User: Which surface of the PemK-like protein does this 65-residue minibinder cover?

Target: MTLSPGQIVLVDWRDALPKEPNRRRPAIVVEDADLFDPAYPNVILVPLTDDPGLAIPDLCVDIQPSAENGCSKPCFALAHHVTTTSKHRITVTGSHVSASQLSQIRHRIALAIGLD

Starting binder: SLEEKFFEAFKEAGVSREEFDEYMEKGKKGDEDAIEYLESVLEENGQKEIAANLVLYLIMAAEDN

Folding the sequences together gives this model.
């Protein structure tokens, strides 16, 4: 599985419980591609949501819908929700955020963890 | 538009405009069975990347519904 920074993926949070609803949620790949072997089993992600109750203005990046990002409406990249998950839980899309948006998201992660 | 590009793929898979419109509306309202149906149609027609893009489009449309 080939992943690139800024790419949007679908994350399947379903565990082995067969009756749980399918709740795939979008996320952005934010790791530095040069630091990770493609065979490494996990990926560093930032969730996308349209829920304004999760947004902290100084820590999120607004994403307007575009042909490149494939979003149907305005949403937020929640940099302070940066996480890791197994590559087995993700489905790759052909969609991505812009290089400028990726840079902004990475900056907001740094702010959230106390870096300049 | 992205929806017209999606319909072009479904047309190649043999889905009528009426069926496409019906299931897209269900998916936009969060009907997960409708989303999975549309996804499977495209995947079975060999269009996995478009299928993933469709799911992204629909789950974002449905998120606050």
């Amino acid at each position: 599985m080939t992943l690139s920074p800024g790419q949007i993926v679908l994350v399947d949070w379903r565990d082995a419980l067969p009756k749980e609803p399918n709740r795939r949620r979008p996320a952005i790949v934010v790791e530095d591609a040069d630091l990770f072997d493609p065979a490494y089993p996990n990926v560093i992600l930032v969730p996308l949501t349209d829920d304004p109750g999760l947004a902290i203005p100084d820590l999120c990046v607004d994403i307007q819908p575009s042909a490149e990002n494939g979003c149907s409406k305005p949403c937020f990249a929640l940099a302070h929700h940066v996480t890791t998950t197994s590559k087995h839980r993700i489905t790759v899309t052909g969609s991505h955020v812009s290089a400028s948006q990726l840079s902004q998201i990475r900056h907001r992660i740094a702010l959230a963890i106390g870096l300049d | 538009s992205l929806e017209e590009k999606f319909f072009e793929a479904f047309k190649e898979a043999g889905v009528s405009r009426e069926e496409f419109d019906e299931y897209m509306e269900k998916g936009k309202k969060g009907d997960e069975d409708a989303i999975e149906y549309l996804e499977s149609v495209l995947e079975e027609n060999g269009q996995k990347e478009i299928a993933a893009n469709l799911v992204l489009y629909l789950i974002m449309a449905a998120e606050d519904n």

Model: It covers a patch of strands and loops. The target's strands contribute Ile8, Leu10, Pro26 and Cys75, while its loops supply Arg24, Asp50, Gly70 to Lys73, and Thr93 to Ser95. The binder meets this surface mainly through its fourth helix. All structures and outcomes here are computed, with no binder made or measured.

User: Call the best design at each step the parent sequence, beginning with this one. What is E39Q likely to do to binding?

Model: Likely diminish it. Glu39, on the binder's third helix, forms a salt bridge with target Arg24. Glutamine still hydrogen-bonds to that arginine but carries no charge, so the lost attraction probably accounts for the drop. Glu39 stays.

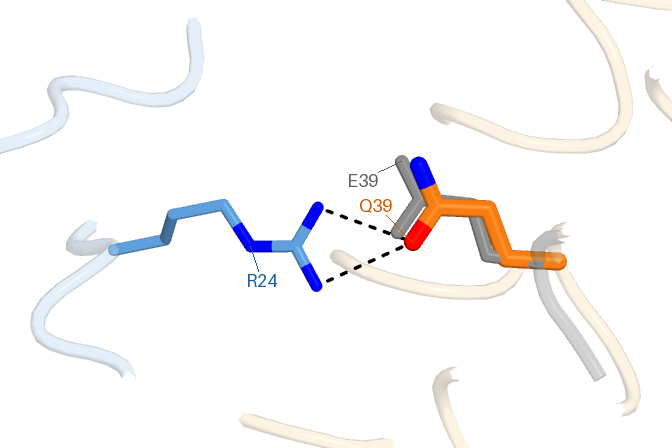
E39Q beside target Arg24, with the old side chain gray, the new one orange and target residues blue. Only one of the repeated predictions is pictured each time, with dashes for its possible hydrogen bonds; the text goes by what most predictions agree on, which may be fewer bonds.

User: State whether E32D is favourable or unfavourable for binding.

Model: Neither; it is predicted to be neutral. Glu32, also on the third helix, rests against target Asn22, hydrogen-bonds to its backbone and pairs with target Arg23. The shorter aspartate keeps only the salt bridge, which suggests that the Asn22 contacts add little. The parent sequence is unchanged.

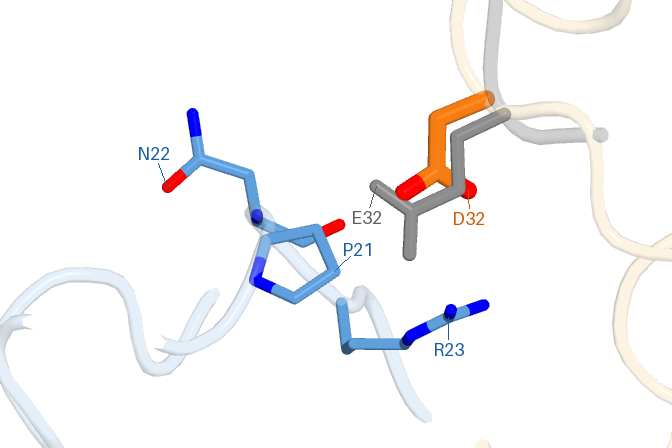
E32D with target Pro21, Asn22 and Arg23.

User: Does the L56A variant bind more poorly than the parent sequence, or not?

Model: It does, according to the prediction. Leu56, on the fourth helix, nestles among target Ile8, Leu10, Pro26 and Gly70, whereas alanine reaches only Leu10. Binder Asn53 gains a hydrogen bond to target Thr93, and binder Met60 meets target Cys71, but these apparently cannot make up for an underfilled hydrophobic patch. Leucine is kept.

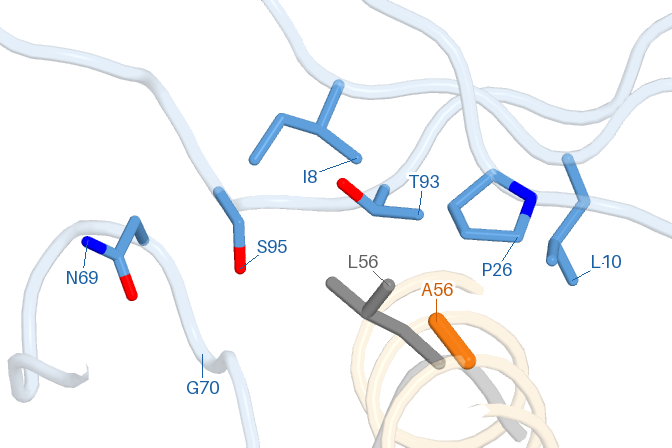
L56A with target Ile8, Leu10, Pro26 and Gly70.

User: Could D64K weaken the interaction with the target?

Model: Unlikely; it is expected to stay similar. Asp64, in the binder's terminal loop, forms a salt bridge with target Lys73 but also lies against the like-charged target Asp50. Lysine merely grazes Asp50. An attraction and a repulsion disappear together and may cancel out. The edit is not carried forward.

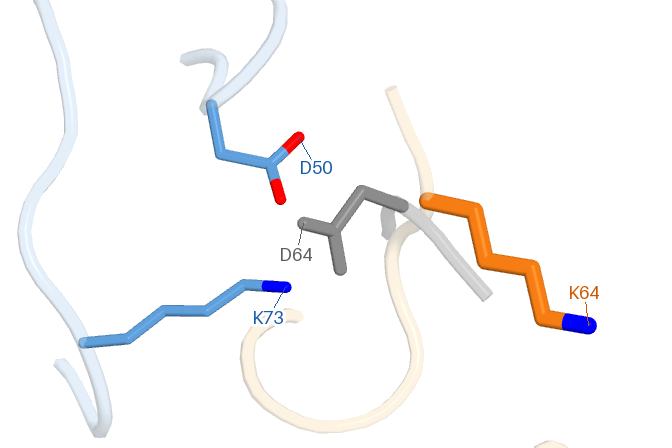
D64K with target Asp50 and Lys73.

User: After N53D, does the binder attach better than before?

Model: Yes, it is predicted to attach better. Asn53, on the fourth helix, hydrogen-bonds to target Ser95 and the backbone of target Gly94. Aspartate preserves those bonds, adds another to the Ser95 backbone and settles against Gly94. A carboxylate is a good acceptor for backbone NH and hydroxyl groups, which plausibly suits this loop. N53D joins the parent sequence.

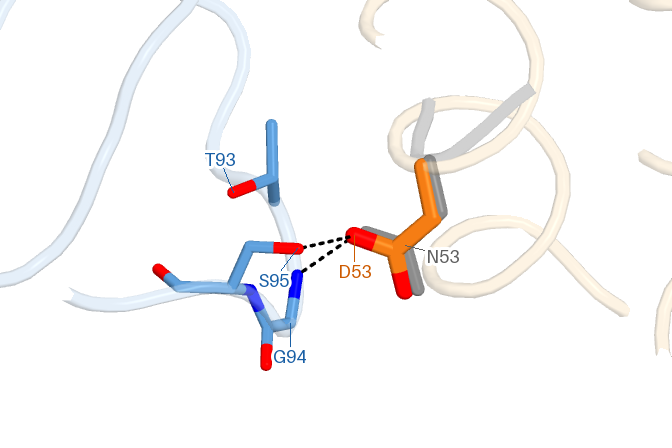
N53D with target Thr93, Gly94 and Ser95.

User: What is A61E likely to do to binding?

Model: Likely reduce it. Ala61, late in the fourth helix, hydrogen-bonds through its backbone to target Ser72. With glutamate, the backbone also bonds to target Lys73, and binder Asp64 gains a salt bridge with that lysine. These added contacts do not explain the decline. Alanine remains.

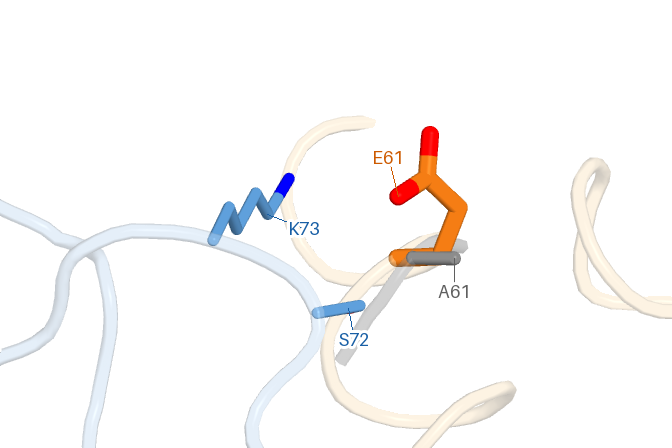
A61E with target Ser72 and Lys73.

User: Is E32Q favourable or unfavourable?

Model: Neither, as modelled. In the current parent sequence, Glu32 leans on target Asn22, and glutamine only brushes it. Losing the charge and loosening that contact seem to cost little, so the parent sequence stands.

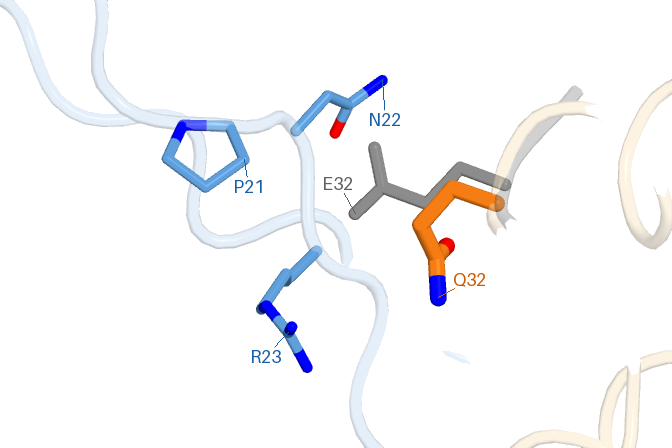
E32Q with target Pro21, Asn22 and Arg23.

User: Would you expect the D53E variant to bind more poorly than the parent sequence, or not?

Model: Yes, predicted binding is far poorer. Binder Asp53 is hydrogen-bonded into the target loop at Gly94 and Ser95, but glutamate hardly engages either residue. Because the charge is the same, the likely cause is the extra methylene, which would move the carboxylate out of register with its partners. Asp53 is retained.

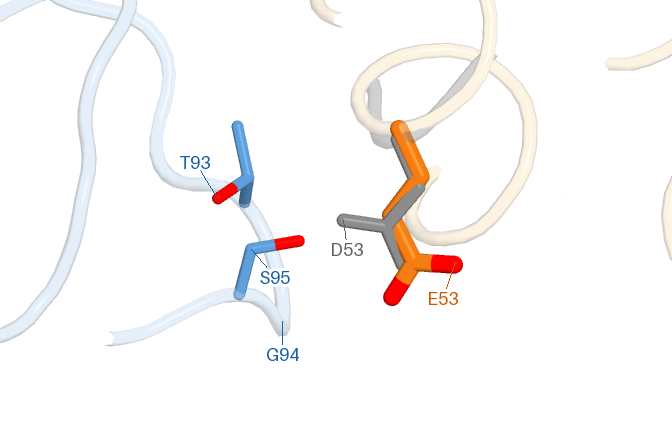
D53E with target Thr93, Gly94 and Ser95.

User: Could A52V weaken the interaction?

Model: Yes, it likely weakens it a great deal. Ala52, on the fourth helix, sits against target Thr93. Valine reaches target Thr91 as well, but binder Glu49 and Asp53 lose their close fit with target Gly94, and Asp53 loses its bond to the backbone of target Ser95. The bulkier, branched side chain may wedge the helix away from this loop. The edit is dropped.

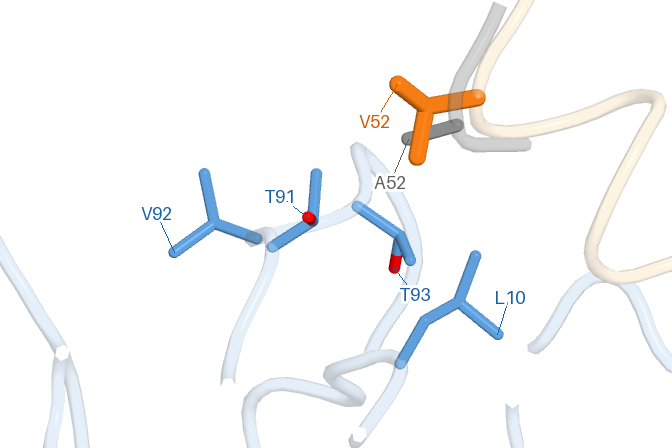
A52V with target Leu10, Thr91, Val92 and Thr93.

User: With E63M, does the binder attach better than before?

Model: Yes, computed binding improves. Glu63, at the end of the fourth helix, only skims target Asp50 and Lys73. Methionine lies against target Pro26, Thr49 and Asp50, and its backbone hydrogen-bonds to Lys73. Binder Ile59 also picks up target Arg25, and binder Met60 picks up target Cys71. A flexible, uncharged side chain can probably settle where an acid would be repelled by Asp50. E63M enters the parent sequence alongside N53D.

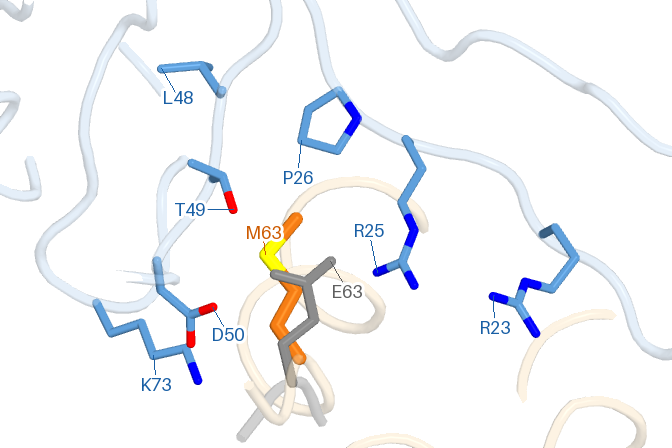
E63M with target Pro26, Thr49, Asp50 and Lys73.

User: What effect is I59L likely to have?

Model: It likely diminishes binding. Ile59, on the fourth helix, contacts target Arg25, while leucine contacts target Arg24 instead. Farther away, binder Asp53 loses its bond to the backbone of target Ser95, and binder Asn65 parts from target Asp51. The side chains are equal in size, so the different branching may shift how the helix sits. Isoleucine stays.

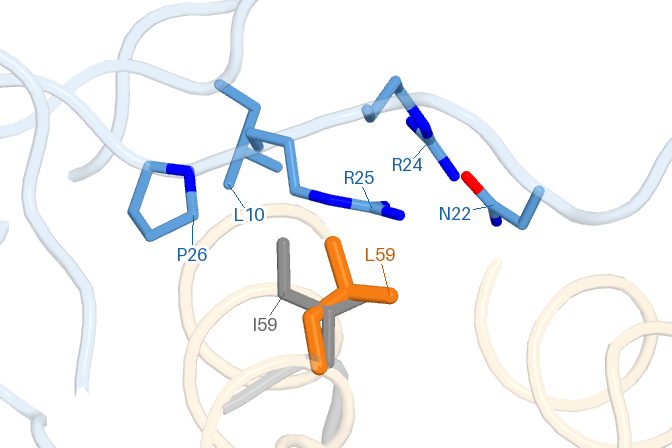
I59L with target Leu10, Arg24, Arg25 and Pro26.

User: State whether E36D is favourable or unfavourable.

Model: Neither; the prediction is about level. Glu36, on the third helix, forms a salt bridge with target Arg14, and aspartate pairs with target Arg24 instead. Exchanging arginine partners appears to be an even trade, and the parent sequence keeps Glu36.

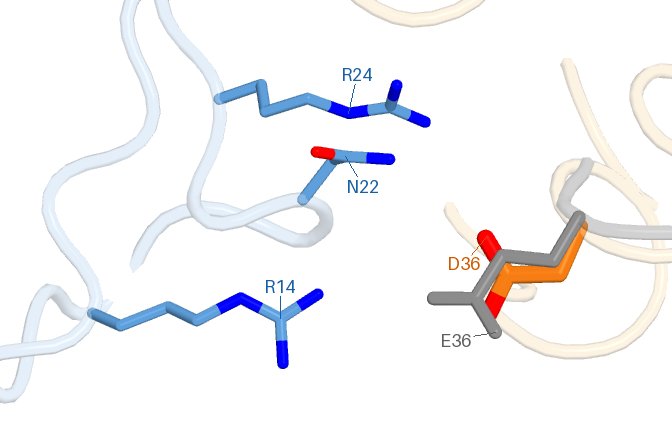
E36D with target Arg14, Asn22 and Arg24.

User: Is the M60H variant a poorer binder than the parent sequence, or not?

Model: It is predicted to be much poorer. Met60, on the fourth helix, touches target Cys71 and Cys75, and its backbone hydrogen-bonds to target Lys73. Histidine keeps the cysteine contacts and adds target Pro26, but the backbone bonds from binder positions 60 and 63 to Lys73 disappear, although binder Ala61 gains such a bond. Binder Asp53 loses its bond to the target's Ser95 backbone, and binder Asp64 approaches the like-charged target Asp50. A rigid, polar ring probably fits this largely nonpolar spot badly and disturbs its neighbours. The edit is set aside.

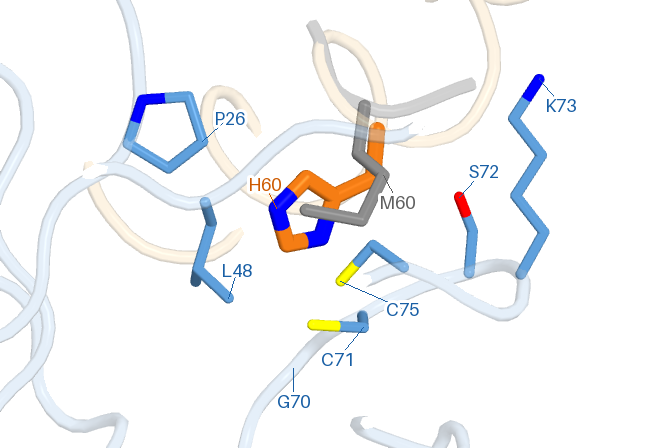
M60H with target Pro26, Cys71, Lys73 and Cys75.

User: Could E32Y weaken the interaction?

Model: Unlikely; modelled binding stays similar. Here binder Glu32 touches target Pro21 and Asn22 and hydrogen-bonds to the Asn22 backbone. Tyrosine lies against target Arg23 instead. With aspartate, glutamine and tyrosine all tolerated, this position seems to contribute little that is specific. The parent sequence is unchanged.

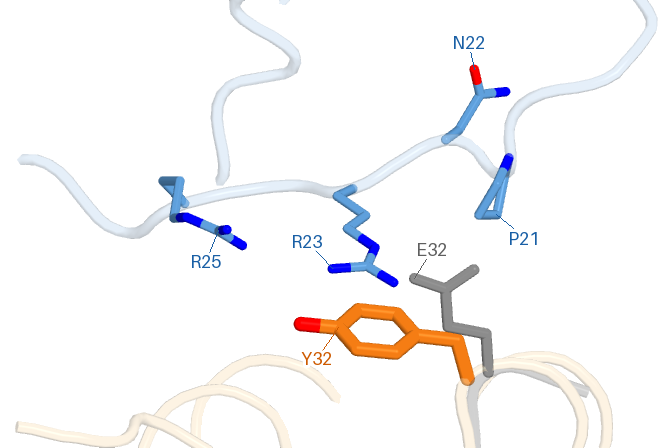
E32Y with target Pro21, Asn22, Arg23 and Arg25.

User: After M60I, does the binder attach better than before?

Model: Yes, it is expected to hold more tightly. Isoleucine preserves methionine's contacts with target Cys71 and Cys75 and the backbone bond to target Lys73, and it also presses against target Pro26 and Lys73. Binder Glu32 lets go of target Asn22. Histidine reaches Pro26 too, so that contact alone is unlikely to be the reason; a compact, nonpolar shape probably matters. M60I is carried into the parent sequence.

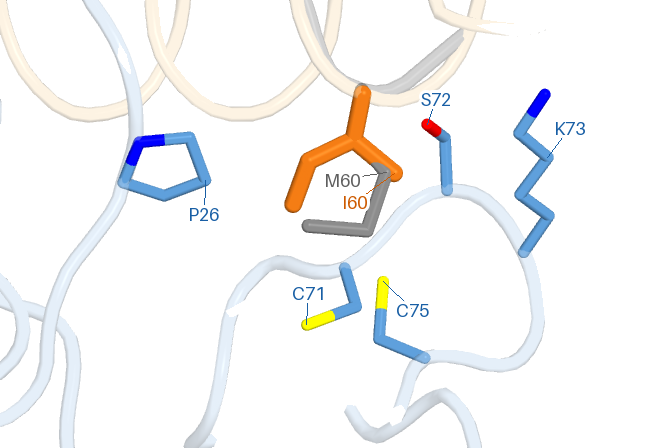
M60I with target Pro26, Cys71, Lys73 and Cys75.

User: What is E49K likely to do to binding?

Model: Likely nothing. Glu49, early in the fourth helix, rests on target Gly94, and lysine does the same. The contact seems indifferent to the sign of the charge. Glu49 remains.

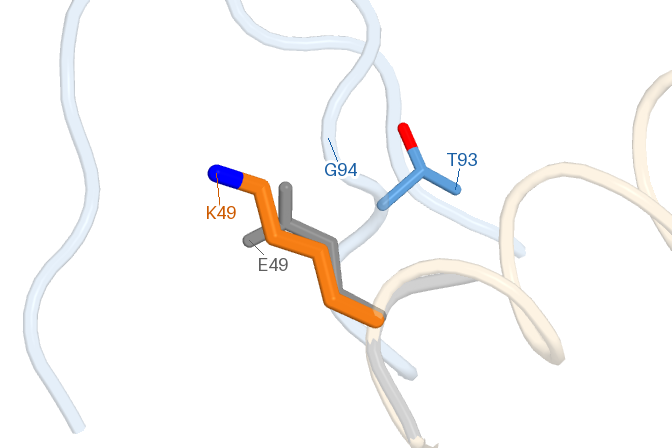
E49K with target Thr93 and Gly94.

User: Which design comes out best overall?

Model: The one carrying N53D, E63M and M60I. It is predicted to bind far better than the starting design, and its interface is modelled with confidence.

Final binder: SLEEKFFEAFKEAGVSREEFDEYMEKGKKGDEDAIEYLESVLEENGQKEIAADLVLYLIIAAMDN

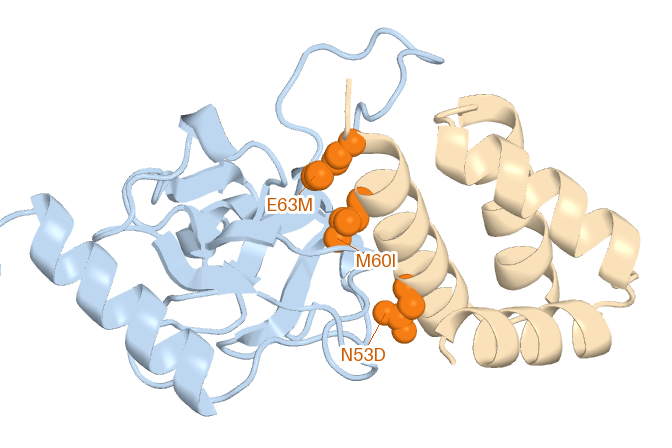
The whole final complex, with the target pale blue, the binder pale orange and the side chains from N53D, M60I and E63M as orange spheres.

User: What does this target want from a binder?

Model: The predictions favour a helix with a nonpolar face and a precisely placed polar anchor. On that face, they favour binder Leu56 over target Ile8, Leu10 and Pro26, binder Ile60 against target Pro26, Cys71 and Cys75, and uncharged binder Met63 beside target Thr49 and Asp50. Isoleucine is preferred to leucine at binder position 59. The anchor is binder Asp53, whose short carboxylate engages target Gly94 and Ser95, with a small alanine next door at binder position 52. From the third helix, an acid at position 39 is favoured opposite target Arg24.

The largest predicted losses come from lengthening the acid at binder position 53, enlarging position 52 to valine or placing histidine at position 60. Trimming binder Leu56, neutralizing Glu39 and putting glutamate at position 61 are also disfavoured. Binder positions 32, 36, 49 and 64 tolerate the substitutions tried, so the predictions put the emphasis on side-chain length and shape from position 52 to 63 of the fourth helix.